The target is the Lar family restriction alleviation protein from the Rhizobium/Agrobacterium group, possibly a single domain of it.

Target sequence: MTASPIRFVACPFCGGEDKLRLADNADPSSMTHWVTCDKKGCECDGPWRKSPEAAVEAWNTRTGVRTHG

Starting minibinder sequence: MITADVQIIIDEEGEIWLRIINDIDGEKTGSRILVDKSLSEEEAFEKFEREHRRKARNNARVWYRDYLEEKGISVEELVDMMNEEAMKAIMQ

The predicted pose of the binder on its target:
Amino acid sequence: MTASPIRFVACPFCGGEDKLRLADNADPSSMTHWVTCDKKGCECDGPWRKSPEAAVEAWNTRTGVRTHG
Amino acid sequence: MITADVQIIIDEEGEIWLRIINDIDGEKTGSRILVDKSLSEEEAFEKFEREHRRKARNNARVWYRDYLEEKGISVEELVDMMNEEAMKAIMQ
């Protein structure tokens, strides 16, 4: 059994996993990346980052909750 | 520091979107609202405000929880600020 797709944590807004994708601004002078949810009615982006890996990590660590200061 | 910017995006299918970019203390997130050119100005304003508030609320609850706790404000208070900044950006 093989499973090798890019793994996104389920969208925190709609709970879906099948409409998530890695987007960029297609600007070679200032490449910026983010995960976006394309589900109708959601269409929200995660934090913007300078690399695809950072954008995915920011999405996957989607909570900014701090249990202490 | 809460700011916003709005970009016009045309997707591969030719649909026009407004991309709203929220920046709160340096953390940028975004959302997209489909432009419907058949709407009157009043209808377009109402649609934008309704849809943006909903999406800003999503972002506020998930990405900006530390900011909410730090400032001691409610999600709706932050949404009001985010929407005010987006409205200013759209009207320029």

All structures and outcomes here were computed rather than measured, so any statement about binding is a prediction based on a modeled interface.

The first trial, R19A, ranked about the same as the starting design. Arginine 19, on the binder's second strand, had rested against the target's W34 and W48. Alanine made no steady contact, and binder W63 also lost its hydrogen bond to the backbone of target D45. Arginine apparently contributed little here overall, and the starting design remained the parent sequence.

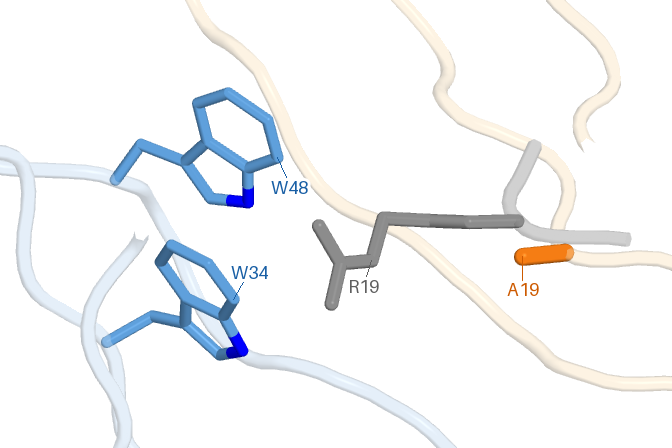
R19A is shown near target W34 and W48, with the old side chain in gray, the new one in orange and target residues in blue. The close-ups each come from a single predicted structure, whose polar contacts are dashed; only those that persist from model to model count as bonds in the text.

W63Y also left the ranking essentially unchanged and was not kept. This tryptophan on the binder's first helix lay against target F13, G46, P47, W59 and R62. Tyrosine covered the same patch, added P12, and hydrogen bonded to the backbone of target W59 instead of D45. Although binder T29 and R32 lost some contact, the patch seemed to accept either aromatic ring.

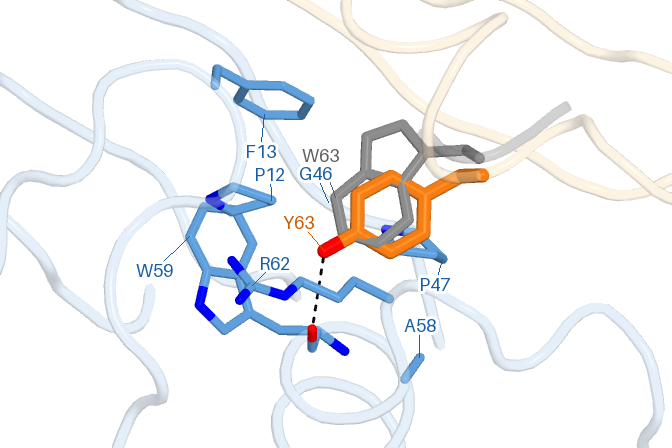
W63Y is shown with target P12, F13, G46, P47, W59 and R62.

K55M ranked worse than the parent sequence. On the same helix, lysine had formed a salt bridge with target E43 while packing against C44. Methionine preserved the packing but had no charge to offer the glutamate, which probably explained the drop. Binder T29, S31 and V62 lost packing as well.

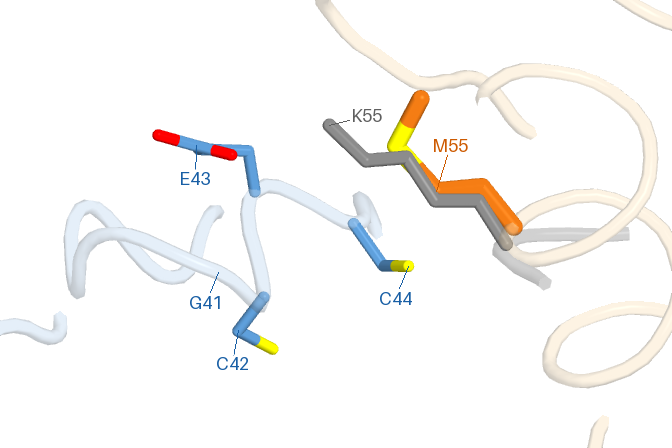
K55M is shown beside target G41, C42, E43 and C44.

With G30H, the design ranked far worse. Glycine 30, on the binder's third strand, had made a backbone-to-backbone hydrogen bond with target D45. Histidine reached target W34, D45 and W48 and made hydrogen bonds of its own, but the backbone pairing disappeared, as did that between binder R32 and target E43. The ring likely pushed the strand away from the target loop, a cost the new contacts could not repay.

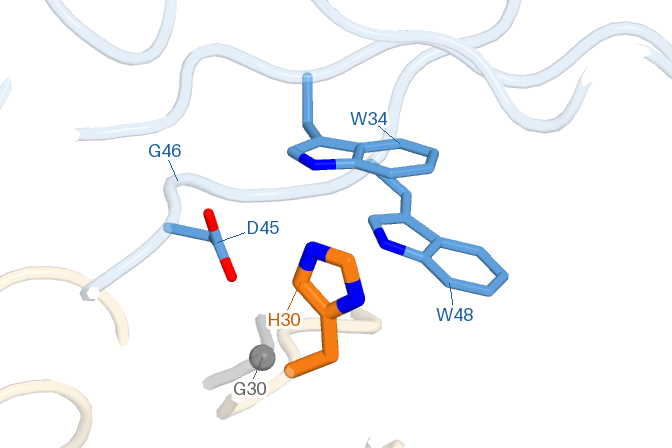
G30H is shown among target W34, D45, G46 and W48.

D66E made no appreciable difference to the ranking. Neither aspartate nor the longer glutamate at this position on the binder's first helix held a steady contact with the target, so the parent sequence stayed as it was.

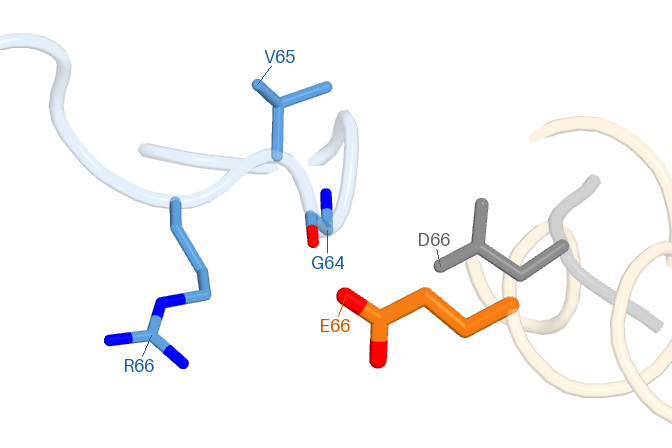
D66E is shown near target G64, V65 and R66.

R65Q likewise ranked level with the parent sequence and was set aside. The binder's arginine, also on the first helix, had only grazed target V65, and glutamine had no lasting contact. Binder V62 lost its packing against target R62 at no evident cost.

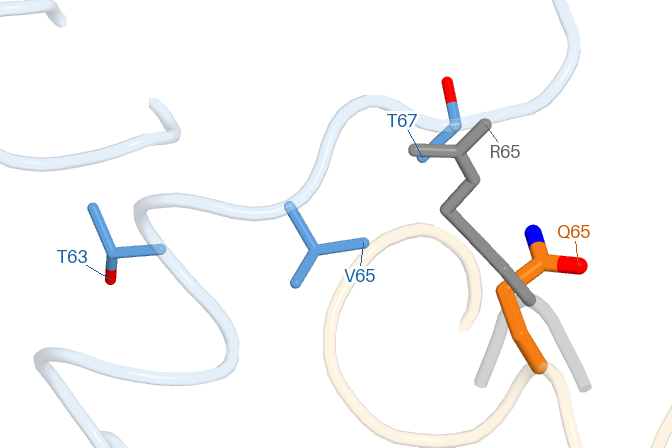
R65Q is shown near target T63, V65 and T67.

The trial of N59W ranked worse. Asparagine 59 on the binder's first helix had only brushed target F13, C44 and D45. Tryptophan packed against F13, but binder R32 lost its hydrogen bond to the backbone of target C37, and binder V62 slipped off target R62. Both losses had also occurred in neutral trials, so they were a weak explanation. The indole may simply have been too bulky for the space.

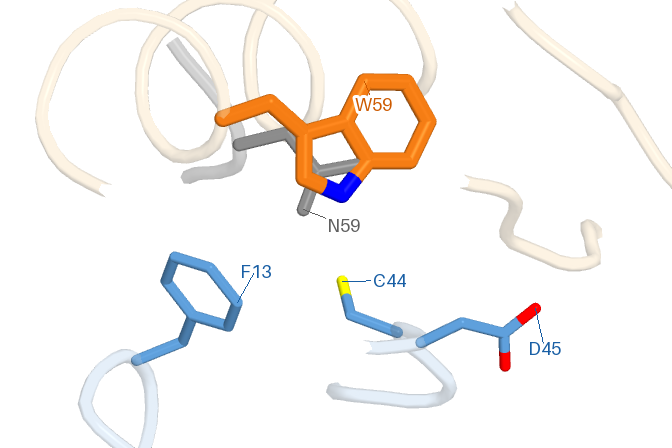
N59W is shown with target F13, C44 and D45.

D66A ranked about the same and was not carried forward. Alanine, like the aspartate it replaced, made no steady target contact, while binder T29 and V62 shed some packing. Together with D66E, this suggested that neither length nor negative charge mattered much at binder position 66.

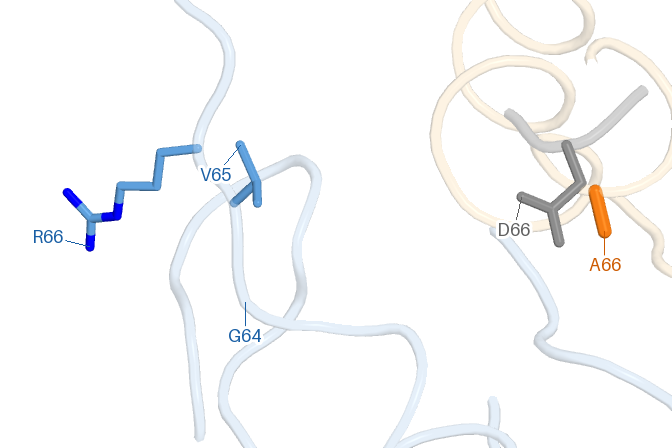
D66A is shown near target G64, V65 and R66.

Reversing a charge with K55E gave a design that ranked worse. The salt bridge to target E43 became a close approach of like charges, and the packing on C44 vanished. Binder S31 also came off C44, and binder R54 lost its hydrogen bond to the backbone of target G41. Both substitutions at position 55 thus pointed to the value of a positive charge facing E43.

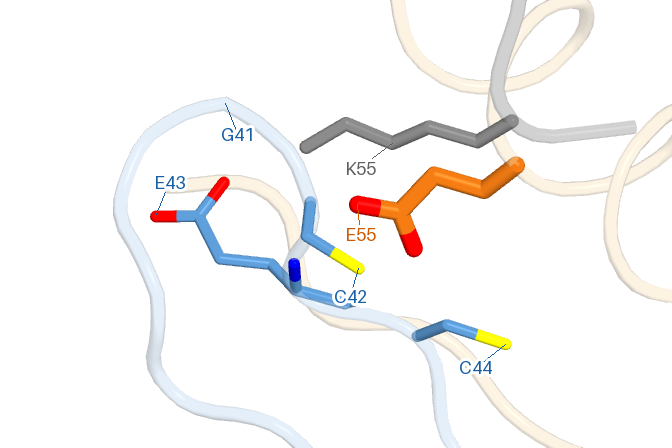
K55E is shown beside target G41, C42, E43 and C44.

R32A ranked worse as well. From the binder's third strand, arginine had formed a salt bridge with target D38, hydrogen bonded to T36 and the backbone of C37, and packed against E43, despite lying near the positive target R21. Alanine retained only the backbone pairing with E43. A new salt bridge between binder R19 and target D45 evidently did not make up for the lost network.

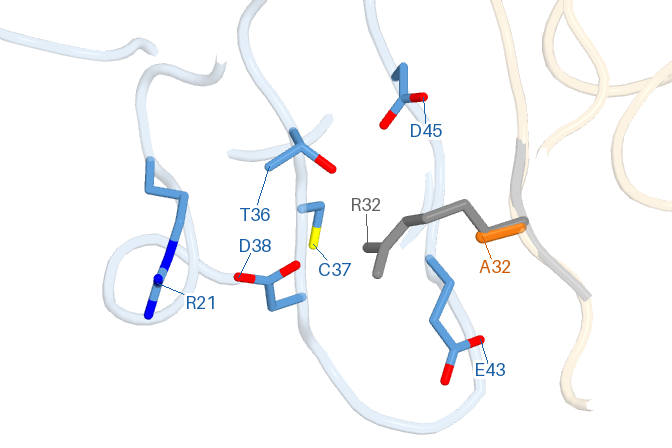
R32A is shown with target R21, T36, C37, D38, E43 and D45.

The more conservative R32K also ranked worse. Lysine kept the backbone pairing and the packing with target E43, but engaged none of T36, C37 or D38. Positive charge alone therefore seemed insufficient. Arginine's flat guanidinium group can donate hydrogen bonds in several directions at once, which likely suited this cluster of acceptors.

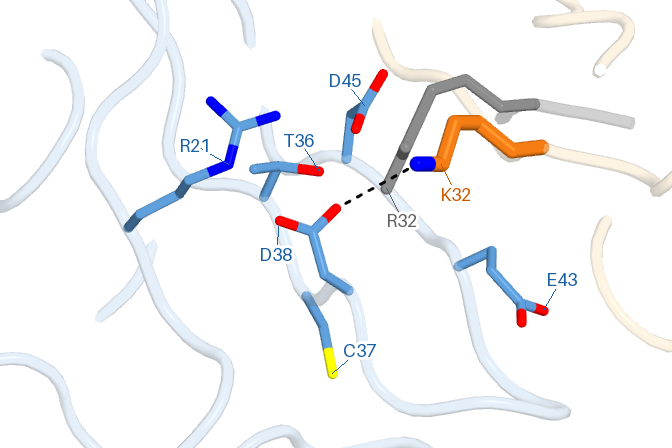
R32K is shown with target R21, T36, C37, D38, E43 and D45.

T29Y ranked below the parent sequence. Threonine, on the third strand, had sat against target G46 and P47, whereas tyrosine only skimmed those residues and W48. Binder G30 and R32 lost their backbone hydrogen bonds to target D45 and E43, although binder R54 and K55 gained bonds to the backbone of target C42 and E43. As with G30H, a large ring appeared to unseat the strand.

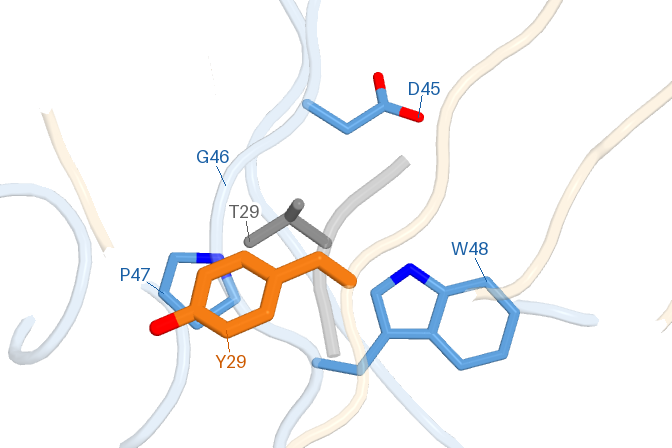
T29Y is shown along target D45, G46, P47 and W48.

R19H ranked better and became the new parent sequence. Histidine maintained the packing that arginine had made against target W34 and W48, and added a hydrogen bond to D45. Its compact ring can lie against aromatic side chains while offering a polar nitrogen to a neighbor. Since alanine had been neutral here, the gain plausibly came from that combination, and not merely from removing arginine.

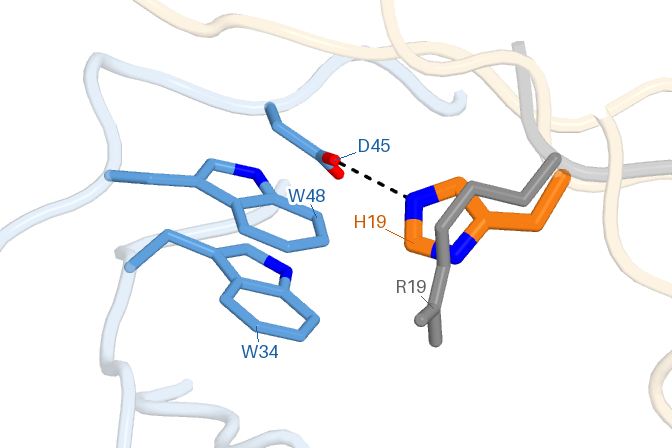
R19H is shown with target W34, D45 and W48.

Added to this new parent sequence, Q7E ranked about the same and was not retained. Position 7, on the binder's first strand, had no steady target contact as either glutamine or glutamate. A salt bridge appeared elsewhere, between binder D66 and target R62, without moving the ranking.

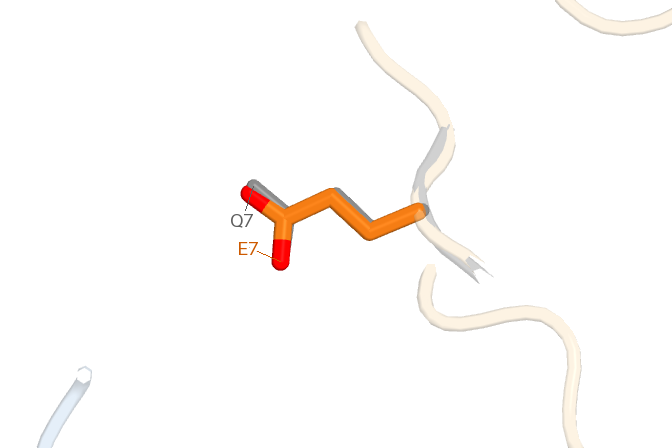
Q7E is shown with no target residue close enough to be drawn.

E41P produced no real change in rank either, and it too was left out. Proline can disrupt a helix, but this position on the binder's first helix lay away from the target, and neither residue made a steady contact.

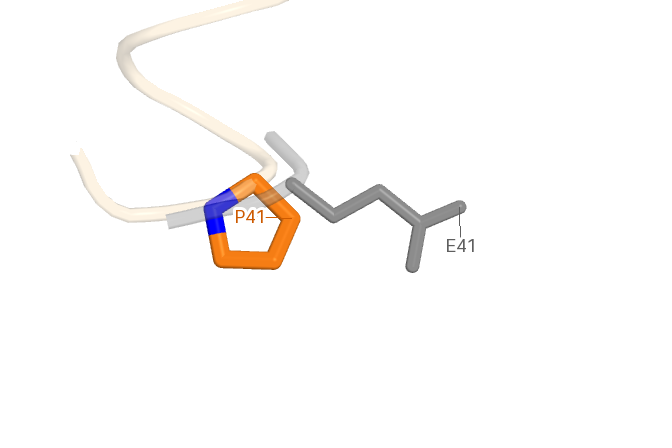
E41P is shown on the binder, with no target residue within drawing range.

G30W ranked far worse than the parent sequence. Tryptophan packed against target W34, D45 and W48, but glycine's backbone hydrogen bond with D45 was lost, and binder H19 lost its hold on those same target residues. New polar contacts from binder R32, R54 and K55 did not compensate. Both rings tried at position 30 broke the backbone pairing, suggesting that the close approach here depended on glycine's small size.

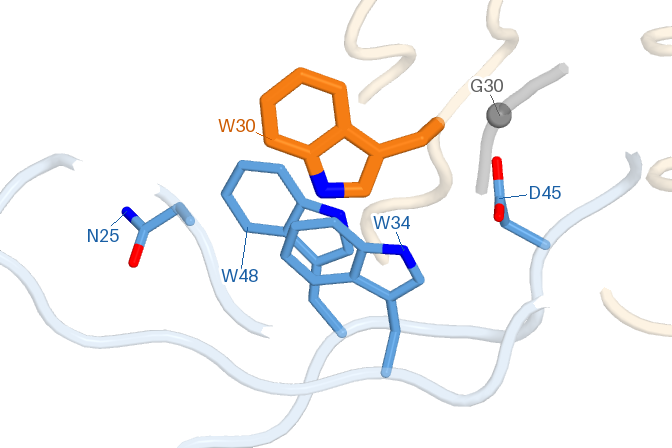
G30W is shown among target N25, W34, D45 and W48.

N59L ranked better, and it joined R19H in the parent sequence. Where the binder's asparagine had made only glancing contact, leucine packed against target C44. Binder G30 gained a further hydrogen bond from its backbone to target D45, while binder T29 lost its packing on P47. Given the result with tryptophan, a medium-sized hydrophobic side chain seemed to fill this space without crowding it.

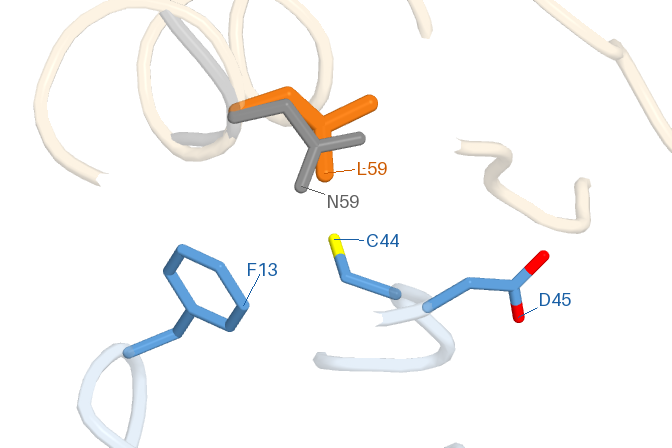
N59L is shown with target F13, C44 and D45.

R32I ranked worse than that updated parent sequence. Isoleucine's branched shape generally suits a strand, and the backbone pairing with target E43 survived. However, it lost the packing on E43 and could not replace arginine's polar interactions with T36, C37 and D38. This was the likely cost, as it had been for alanine and lysine.

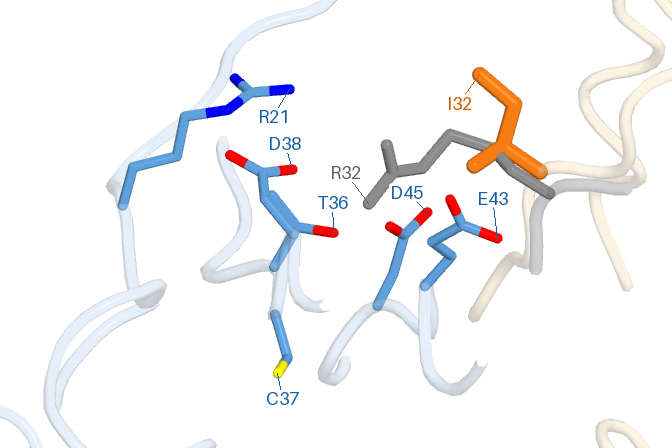
R32I is shown with target R21, T36, C37, D38, E43 and D45.

The best design overall was R19H+N59L, which ranked far better than the starting design and had a confidently predicted interface.

Final sequence: MITADVQIIIDEEGEIWLHIINDIDGEKTGSRILVDKSLSEEEAFEKFEREHRRKARNLARVWYRDYLEEKGISVEELVDMMNEEAMKAIMQ

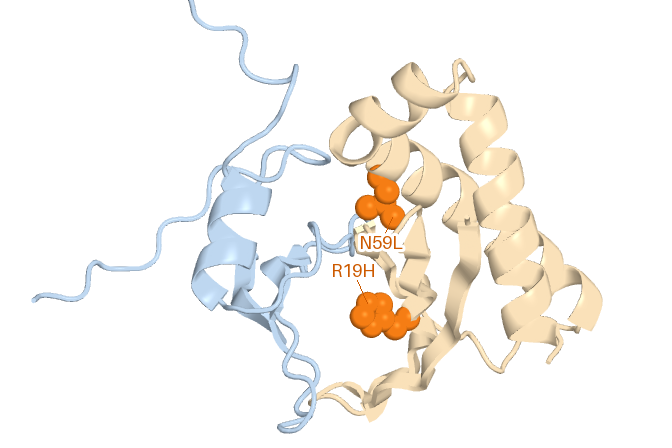
The whole final complex is shown with the target in pale blue, the binder in pale orange and the substituted side chains of R19H+N59L as orange spheres.

Taken together, the predictions favored a binder whose third strand lay close along the target's E43 to W48 stretch, paired through the backbones of binder K28, G30 and R32. They favored glycine at binder position 30, arginine at 32 for target T36, C37 and D38, and a positive side chain at 55 for target E43. Histidine at 19 suited the mix of aromatic and acidic groups at target W34, W48 and D45, and leucine at 59 suited target C44. Either tryptophan or tyrosine at 63 covered the patch around target F13, P47 and W59. Binder W17, I21, E27, S31, R54, N58 and V62 also made contacts, but their preferences went untested.

The predictions disfavored bulky rings at binder positions 29, 30 and 59, the loss or reversal of charge at 55, and every replacement tried at 32, while the substitutions at 7, 41, 65 and 66 mattered little. Added contacts were favored when they left the strand's backbone pairing and the surrounding polar network intact.